Mutational analysis of a nanobody against a Rotaria dienelactone hydrolase domain-containing protein

The target was a dienelactone hydrolase domain-containing protein from Rotaria, possibly a single domain of it: MSGPGPCCVDPGAKQSHTVQGTEETIGGLKTYKTGEGKSAIVIFTDIFGYSFINTRKIADTFAQSTGTTVLVPDLFEGDSLDPNIPRAELLEKLPTWLPKHPVDKACLAIDKYISTIKGHYDSIQVNINIVVYLYK

The starting nanobody, numbered sequentially rather than by an antibody scheme, was: EVQLVESGGGLVQAGGSLRLSCAASGFNVSDYFMTWYRQAPGKEREWVAAILGDGEAIYADSVKGRFTISRDNSKNTVYLQMNSLKPEDTAVYYCNVVLPTRGGRVKAYWGQGTQVTVSS

Here is the predicted structure of the unmutated complex.
Amino acid sequence: MSGPGPCCVDPGAKQSHTVQGTEETIGGLKTYKTGEGKSAIVIFTDIFGYSFINTRKIADTFAQSTGTTVLVPDLFEGDSLDPNIPRAELLEKLPTWLPKHPVDKACLAIDKYISTIKGHYDSIQVNINIVVYLYK
Amino acid sequence: EVQLVESGGGLVQAGGSLRLSCAASGFNVSDYFMTWYRQAPGKEREWVAAILGDGEAIYADSVKGRFTISRDNSKNTVYLQMNSLKPEDTAVYYCNVVLPTRGGRVKAYWGQGTQVTVSS
């Protein structure tokens, strides 16, 4: 079996090493979990969300540099938007996407998730990109 | 203290216009995704329009071309200019923002709403 080309010069080994976490269900949400530590950082993603590879790579880096467990729950349950689409297409999709993801539902899911993991870690820091993404 | 106060609603004839205001305090409207929703009696709350931090506006299909969302950062106020009003636009209109709170959580804030009634 010959490996793929240079876009795959890192054919799984470096890519899987770079993405060092695992997926599990926590608080009813699929969660990318990476790092080991008694403290946790929870990242609630923007509308591009959970499946975006840069988010997982950032989580790995954060866990390694801080010595914490980093959790990235799939807040939008597989219905995140593709970050690679042009902004004009994104703006066309948002009117259909937003009614399916009411802000009240997102806030309740966040509260439930934090309550579920409370007590499993000495401290919990929360980074919420859904609001932060809309900061200038 | 975070507060949103809607105003500008009222009774208007079909084809008429109204301008709604959402005066905000406790945060800067230019820093956040500001949204208008509406709710007619017996119906679920419906997303209407939003203005993004960079000033881009997006609209539900049912209001596109008739409604314009804007903001005045100096007054910390978001507006919804509603033209060519139809009876189906009758609803209580709410503005909304989601903000971070202490402990890294978020909270959705709503105004009290302002009633818009469009008579045929």

All structures and statements about binding below came from computation, not from experimental measurement.

The first variant was Asn28Thr/Pro100Lys. In CDR1, Asn28 had no stable target contact, while Pro100 in CDR3 grazed target Val131 and Tyr135. The predicted affinity exceeded that of the starting nanobody, and this variant became the working design. Lys100 packed against target Leu134 and Thr28 remained uninvolved, suggesting that the long lysine side chain contributed, although the mutations were not tested separately.

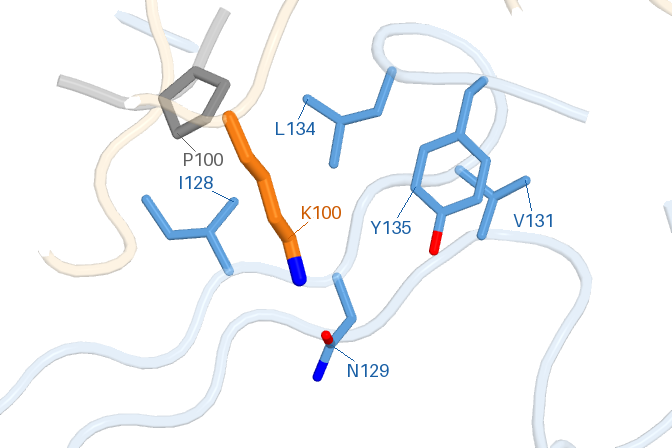
Pro100Lys, with the old side chain gray, the new one orange, and target residues, including Val131, Leu134 and Tyr135, blue. Each close-up shows one of several predicted models, with close polar atoms joined by dashes; the description keeps to bonds found in a majority of the models.

Leu52Phe/Gly53Pro/Val106Leu altered CDR2, where Leu52 brushed target Arg87 and Leu91 and Gly53 had no regular partner, and CDR3, where Val106 lay against target Ile128. The mutations seemed to help predicted binding and were carried forward. Phe52 rested on target Leu91 and Leu94, Leu106 reached target Ile110 as well as Ile128, and Pro53 remained free. Larger hydrophobic side chains probably covered these nonpolar patches better, although binder Val98 lost target Tyr133.

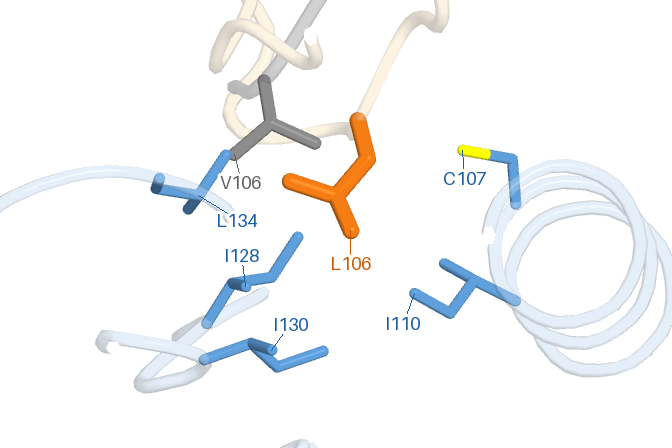
Val106Leu beside target Ile110, Ile128 and Leu134.

In Ile58Tyr/Lys100Tyr, the replaced CDR2 isoleucine had packed against target Leu91 and Leu94, while Lys100 now only skimmed target Ile128. This variant was predicted to bind far less strongly than the working design and was discarded. No reliable binding orientation emerged, so crowding by the tyrosines remained a conjecture.

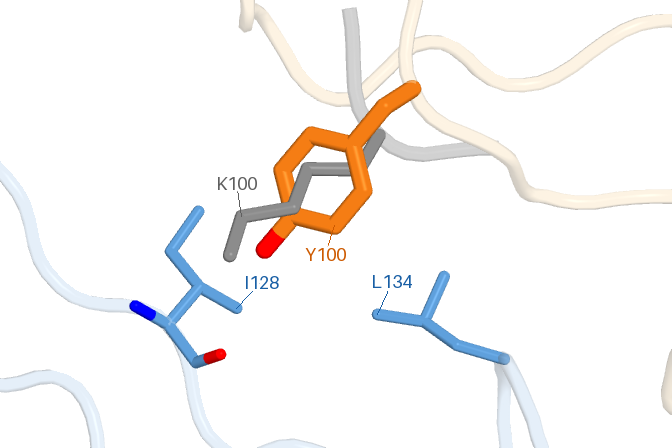
Lys100Tyr superimposed on the working design's pose, with target Ile128 and Leu134.

Pro53Arg/Arg105Tyr replaced the unengaged Pro53 and a CDR3 arginine that formed a salt bridge with target Asp111 and lay against Ile114. It produced weaker computed binding and was not kept. Arg53 packed against target Lys136 and hydrogen-bonded to its backbone, Tyr105 shifted to target Val126, and binder Val98 regained target Tyr133. These gains apparently failed to offset the lost charge pairing.

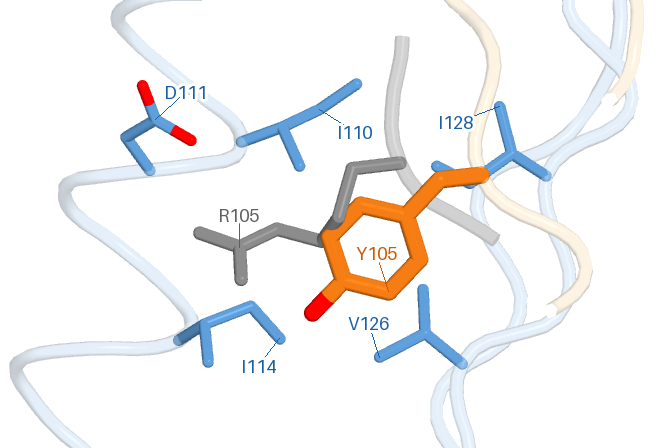
Arg105Tyr with target Asp111, Ile114 and Val126.

Pro53Ala/Glu56Asp/Ala108Pro changed the same proline, a CDR2 glutamate resting on target Leu91, and a CDR3 alanine marginally touching target Asp104 and Cys107. The prediction was a probable tie, and the working design was retained. Asp56 kept target Leu91 and added a salt bridge to Arg87, Pro108 met target Cys107, Ala53 grazed target Tyr135, and binder Val98 recovered target Tyr133. The added contacts did not explain the unchanged outcome.

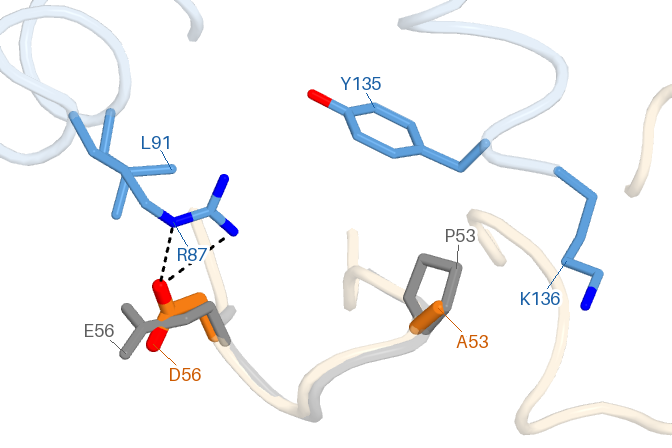
Glu56Asp and Pro53Ala with target Arg87, Leu91, Tyr135 and Lys136.

Gly103Pro/Gly104Glu replaced two CDR3 glycines, of which only Gly104 lightly touched the target, at Val126 and Ile128. Modelled target engagement improved greatly, and the variant became the working design. Glu104 lay along target strand residues Val126, Asn127 and Ile128 and hydrogen-bonded to the Ile128 backbone. Binder Val98, Lys100 and Ala108 also gained packing against target Tyr133, Leu134 and Val103, respectively. Pro103 made no lasting contact, but replacing both flexible glycines may have steadied the loop against the strand.

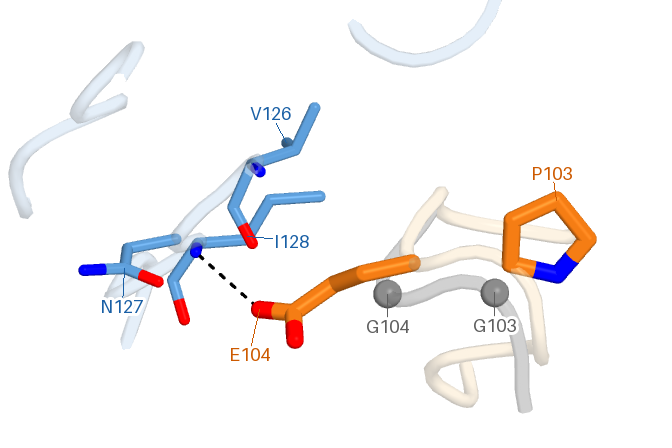
Gly104Glu and Gly103Pro beside target Val126, Asn127 and Ile128.

Phe52Tyr/Tyr59Lys/Val98Phe came next. Phe52 had covered target Leu91 and Leu94, Tyr59 in CDR2 had brushed target Pro95, and Val98 in CDR3 had sat among target Val103, Tyr133 and Leu134. The predicted affinity trailed far behind that of the working design, which was kept. Without a dependable model of the complex, the cause was unresolved, though a phenyl ring may have been too large for the valine's space.

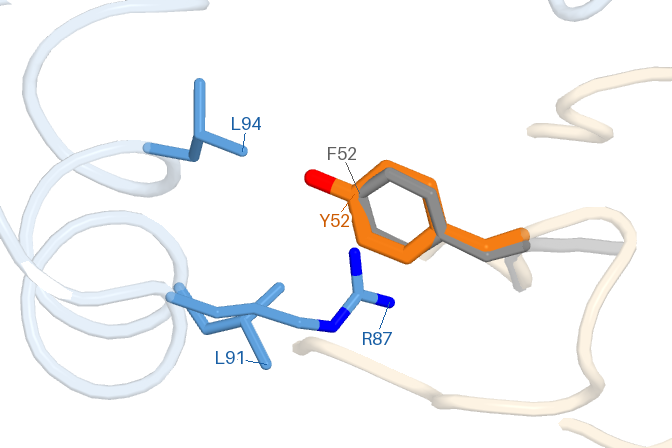
Phe52Tyr overlaid on the working design's pose, with target Arg87, Leu91 and Leu94.

Tyr32Asn/Phe52Asp/Tyr59Leu again changed Phe52 on the target leucines and Tyr59 near target Pro95, along with CDR1 Tyr32, which skimmed target Tyr135. The combination seemed to hurt predicted binding severely and was dropped. Asn32 and Leu59 kept their predecessors' faint contacts, but Asp52 only grazed target Arg87. Binder Ile58 gained target Pro95, while the salt bridges to target Arg87 and Asp111 disappeared and binder Phe33 lost target Leu98. A short, charged side chain was probably a poor match for the leucine patch.

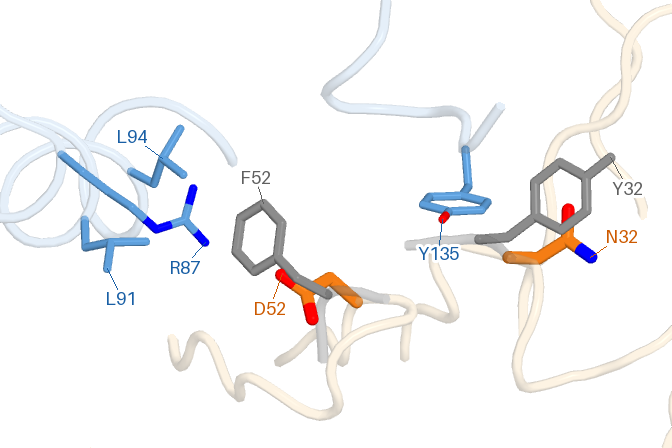
Phe52Asp and Tyr32Asn with target Arg87, Leu91, Leu94 and Tyr135.

Phe33Met/Phe52Glu/Ala108Leu replaced CDR1 Phe33, which contacted target Leu98 and Val132, Phe52 on the leucine patch, and Ala108, which lay against target Val103. The variant was expected to bind much less strongly than the working design and was set aside. It could not be placed reliably on the target. Acid at position 52 was again a plausible cause, but could not be separated from the other changes.

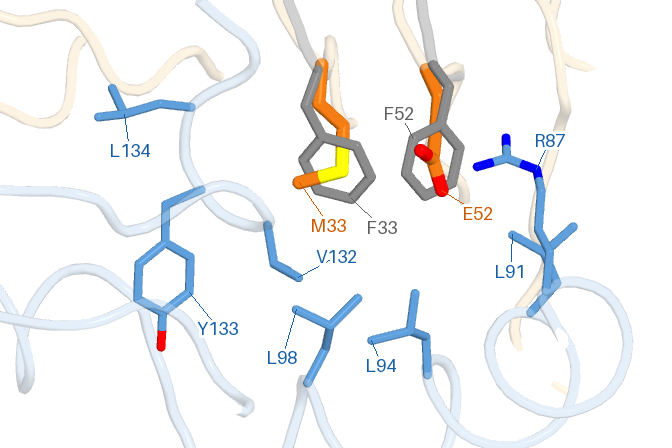
Phe33Met and Phe52Glu superimposed on the working design's pose, with target Leu91, Leu94, Leu98 and Val132.

Arg105Tyr/Leu106Tyr altered neighbors in CDR3. Arg105 had paired with target Asp111 and packed against Ile114, near the like-charged Lys118, while Leu106 had contacted target Ile110, Ile128 and Leu134. The mutations produced much weaker modelled binding and were rejected. Tyr105 scarcely reached target Asp111, and Tyr106 lost target Ile110. Binder Lys100 lost its hydrogen bond to the target Ile128 backbone and its Leu134 packing, and binder Phe33 lost target Leu98. The rings may have displaced the loop, compounding the loss of charge.

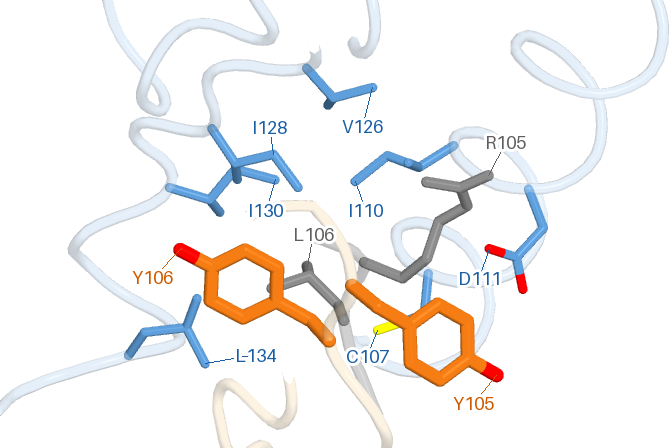
Leu106Tyr and Arg105Tyr with target Ile110, Asp111, Ile128 and Leu134.

Asp31Asn/Phe33Leu changed CDR1, where Asp31 formed a salt bridge with target Lys136 and Phe33 spanned target Leu98 and Val132. The computation indicated a probable impairment, so neither mutation was kept. Asn31 only brushed target Tyr135, Leu33 made glancing contact with target Val132 through Leu134, and binder Val98 and Ala108 lost some packing. Both the missing charge and the shorter hydrophobic reach could have contributed.

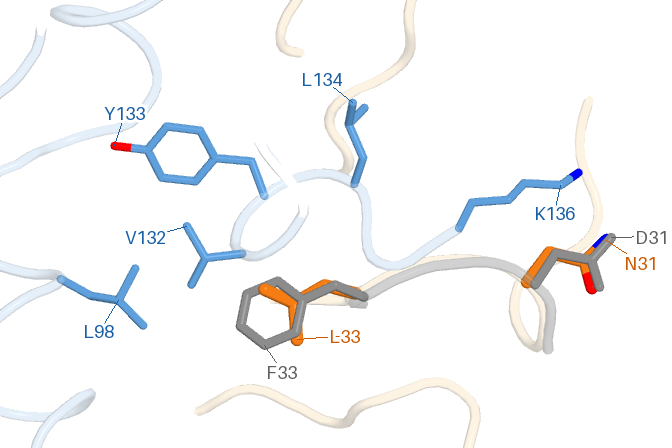
Phe33Leu and Asp31Asn with target Leu98, Val132 and Lys136.

Asp54Thr/Arg105Lys replaced the CDR2 aspartate paired with target Arg87 and the arginine paired with target Asp111. Predicted engagement was reduced relative to the working design, which stood. Neither new residue kept its salt bridge, and Lys105 also lost target Ile114, although binder Glu56 took over the pairing with target Arg87. Positive charge alone therefore appeared insufficient to hold target Asp111, perhaps because lysine lacks arginine's reach and broad guanidinium group.

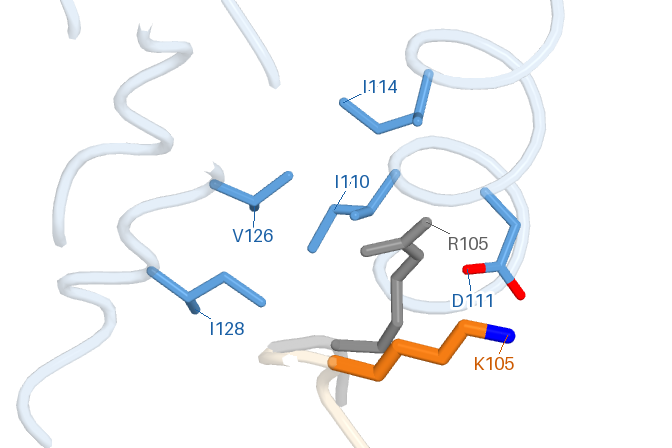
Arg105Lys with target Asp111, Ile114 and Ile128.

Asp54Phe/Glu104His exchanged the partner of target Arg87 and the glutamate lying along target Val126 through Ile128. The expected affinity fell far below that of the working design, and the variant was discarded. Phe54 made no stable contact, leaving target Arg87 to binder Glu56. His104 retained only target Val126, without the backbone hydrogen bond, and binder Val98, Lys100 and Arg105 each lost packing. A looser hold on the strand probably unsettled much of CDR3.

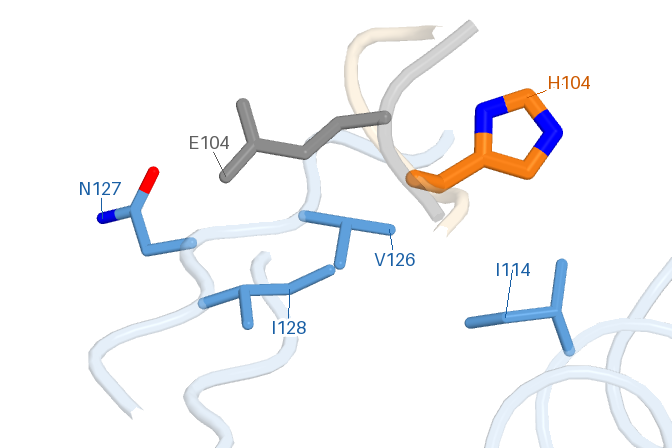
Glu104His with target Ile114, Val126, Asn127 and Ile128.

Pro53Val/Lys100Ile changed Pro53, which by now rested on target Tyr135, and Lys100, which packed against target Ile128 and Leu134 and hydrogen-bonded to the Ile128 backbone. The pair seemed to hurt computed binding and was not adopted. Val53 merely grazed the target, and Ile100 kept only its packing against target Ile128. Binder Leu106 gained target Cys107, but binder Phe33 and Val98 lost contacts. The shorter, branched isoleucine may have fitted the loop less well.

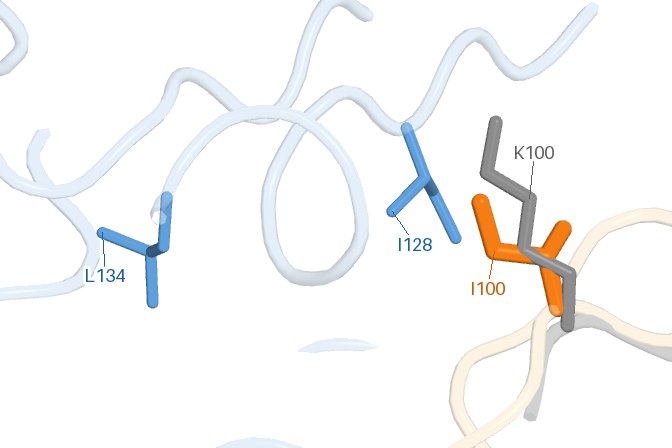
Lys100Ile beside target Ile128 and Leu134.

Phe33Leu/Tyr59Ala replaced the ring spanning target Leu98 and Val132 and the tyrosine at the edge of target Pro95. The variant was predicted to bind far more weakly than the working design and was dropped. Leu33 held target Val132 but not Leu98, and Ala59 still skimmed target Pro95. Binder Trp47 and Ile58 gained target Pro99 and Pro95, respectively, while binder Ala108 lost target Val103. Leucine again seemed too short, though the contacts did not explain why this decline exceeded that of Asp31Asn/Phe33Leu.

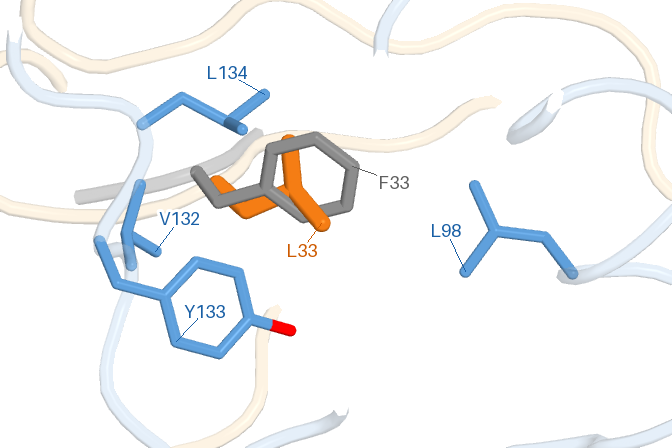
Phe33Leu with target Leu98, Val132, Tyr133 and Leu134.

Pro53Lys/Asp54Ile altered the adjacent CDR2 residues contacting target Tyr135 and Arg87. It produced weaker predicted binding and was not retained. Lys53 lay against target Lys136, Ile54 hardly touched target Arg87, and binder Val98, Lys100 and Ala108 lost packing. Binder Glu56 again paired with target Arg87, and binder Trp47 gained target Pro99. Removing an acid and adding a base near two basic target residues was probably unfavorable.

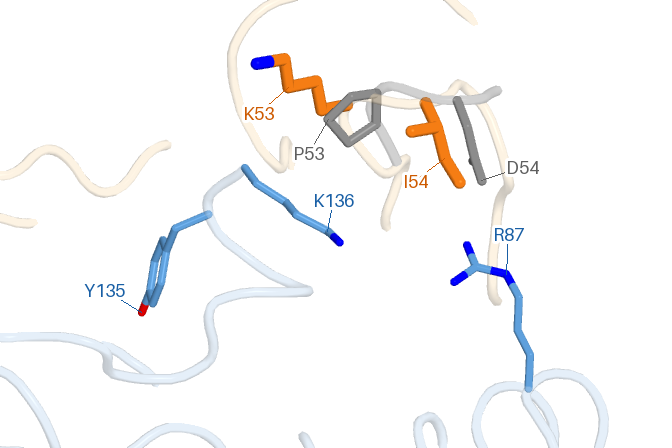
Asp54Ile and Pro53Lys with target Arg87, Tyr135 and Lys136.

Pro53Phe/Glu104Ser replaced the proline on target Tyr135 and the glutamate along the target strand. Modelled engagement was sharply reduced, leaving the working design unchanged. Phe53 met target Lys136, while Ser104 kept only target Val126. Binder Lys100 and Ala108 lost packing, although binder Tyr32 and Glu56 gained target Tyr135 and Arg87, respectively. As with histidine at position 104, loss of strand packing and the backbone hydrogen bond was the likely cause.

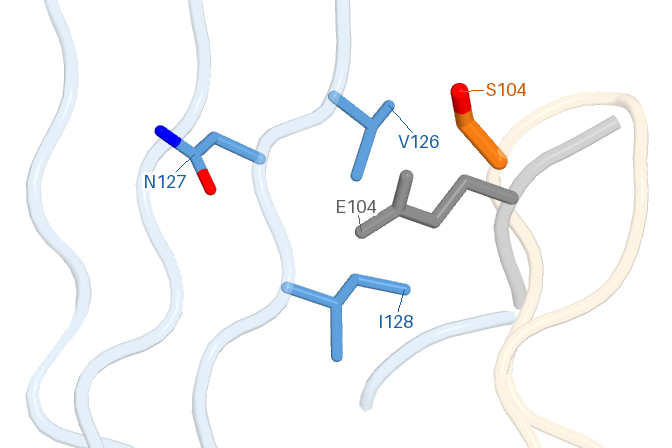
Glu104Ser beside target Val126, Asn127 and Ile128.

The best design overall carried Asn28Thr/Leu52Phe/Gly53Pro/Pro100Lys/Gly103Pro/Gly104Glu/Val106Leu. It was predicted to bind far better than the starting nanobody, with moderate confidence in the modelled interface. Its sequence was: EVQLVESGGGLVQAGGSLRLSCAASGFTVSDYFMTWYRQAPGKEREWVAAIFPDGEAIYADSVKGRFTISRDNSKNTVYLQMNSLKPEDTAVYYCNVVLKTRPERLKAYWGQGTQVTVSS

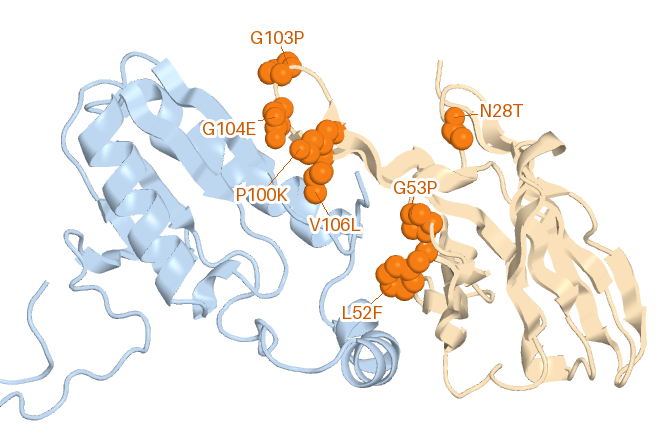
The whole final complex, with the target pale blue, the binder pale orange, and side chains that differ from the start as orange spheres.

Overall, the predictions favored hydrophobic coverage of the target helix bearing Leu91, Leu94, Pro95 and Leu98, supplied by binder Phe33, Phe52, Ile58 and framework Trp47. In CDR3 they favored aliphatic Val98, Leu106 and Ala108 against the surface formed by target Val103, Ile110, Ile128 and Leu134. They also favored the long side chains of binder Lys100 and Glu104, the latter preceded by Pro103, with both residues hydrogen-bonded to the target Ile128 backbone. Complementary charges completed the interface, with binder Asp31, Asp54 and Arg105 facing target Lys136, Arg87 and Asp111, respectively.

The predictions disfavored variants with an acid at binder position 52, a nonaromatic residue at 33, aromatic bulk at 58, 98, 100 or 106, a replacement for Glu104, or the loss of those charged partners. Because every variant combined mutations, these preferences remained inferences, best supported where different variants agreed, at positions 33, 52, 54, 104 and 105.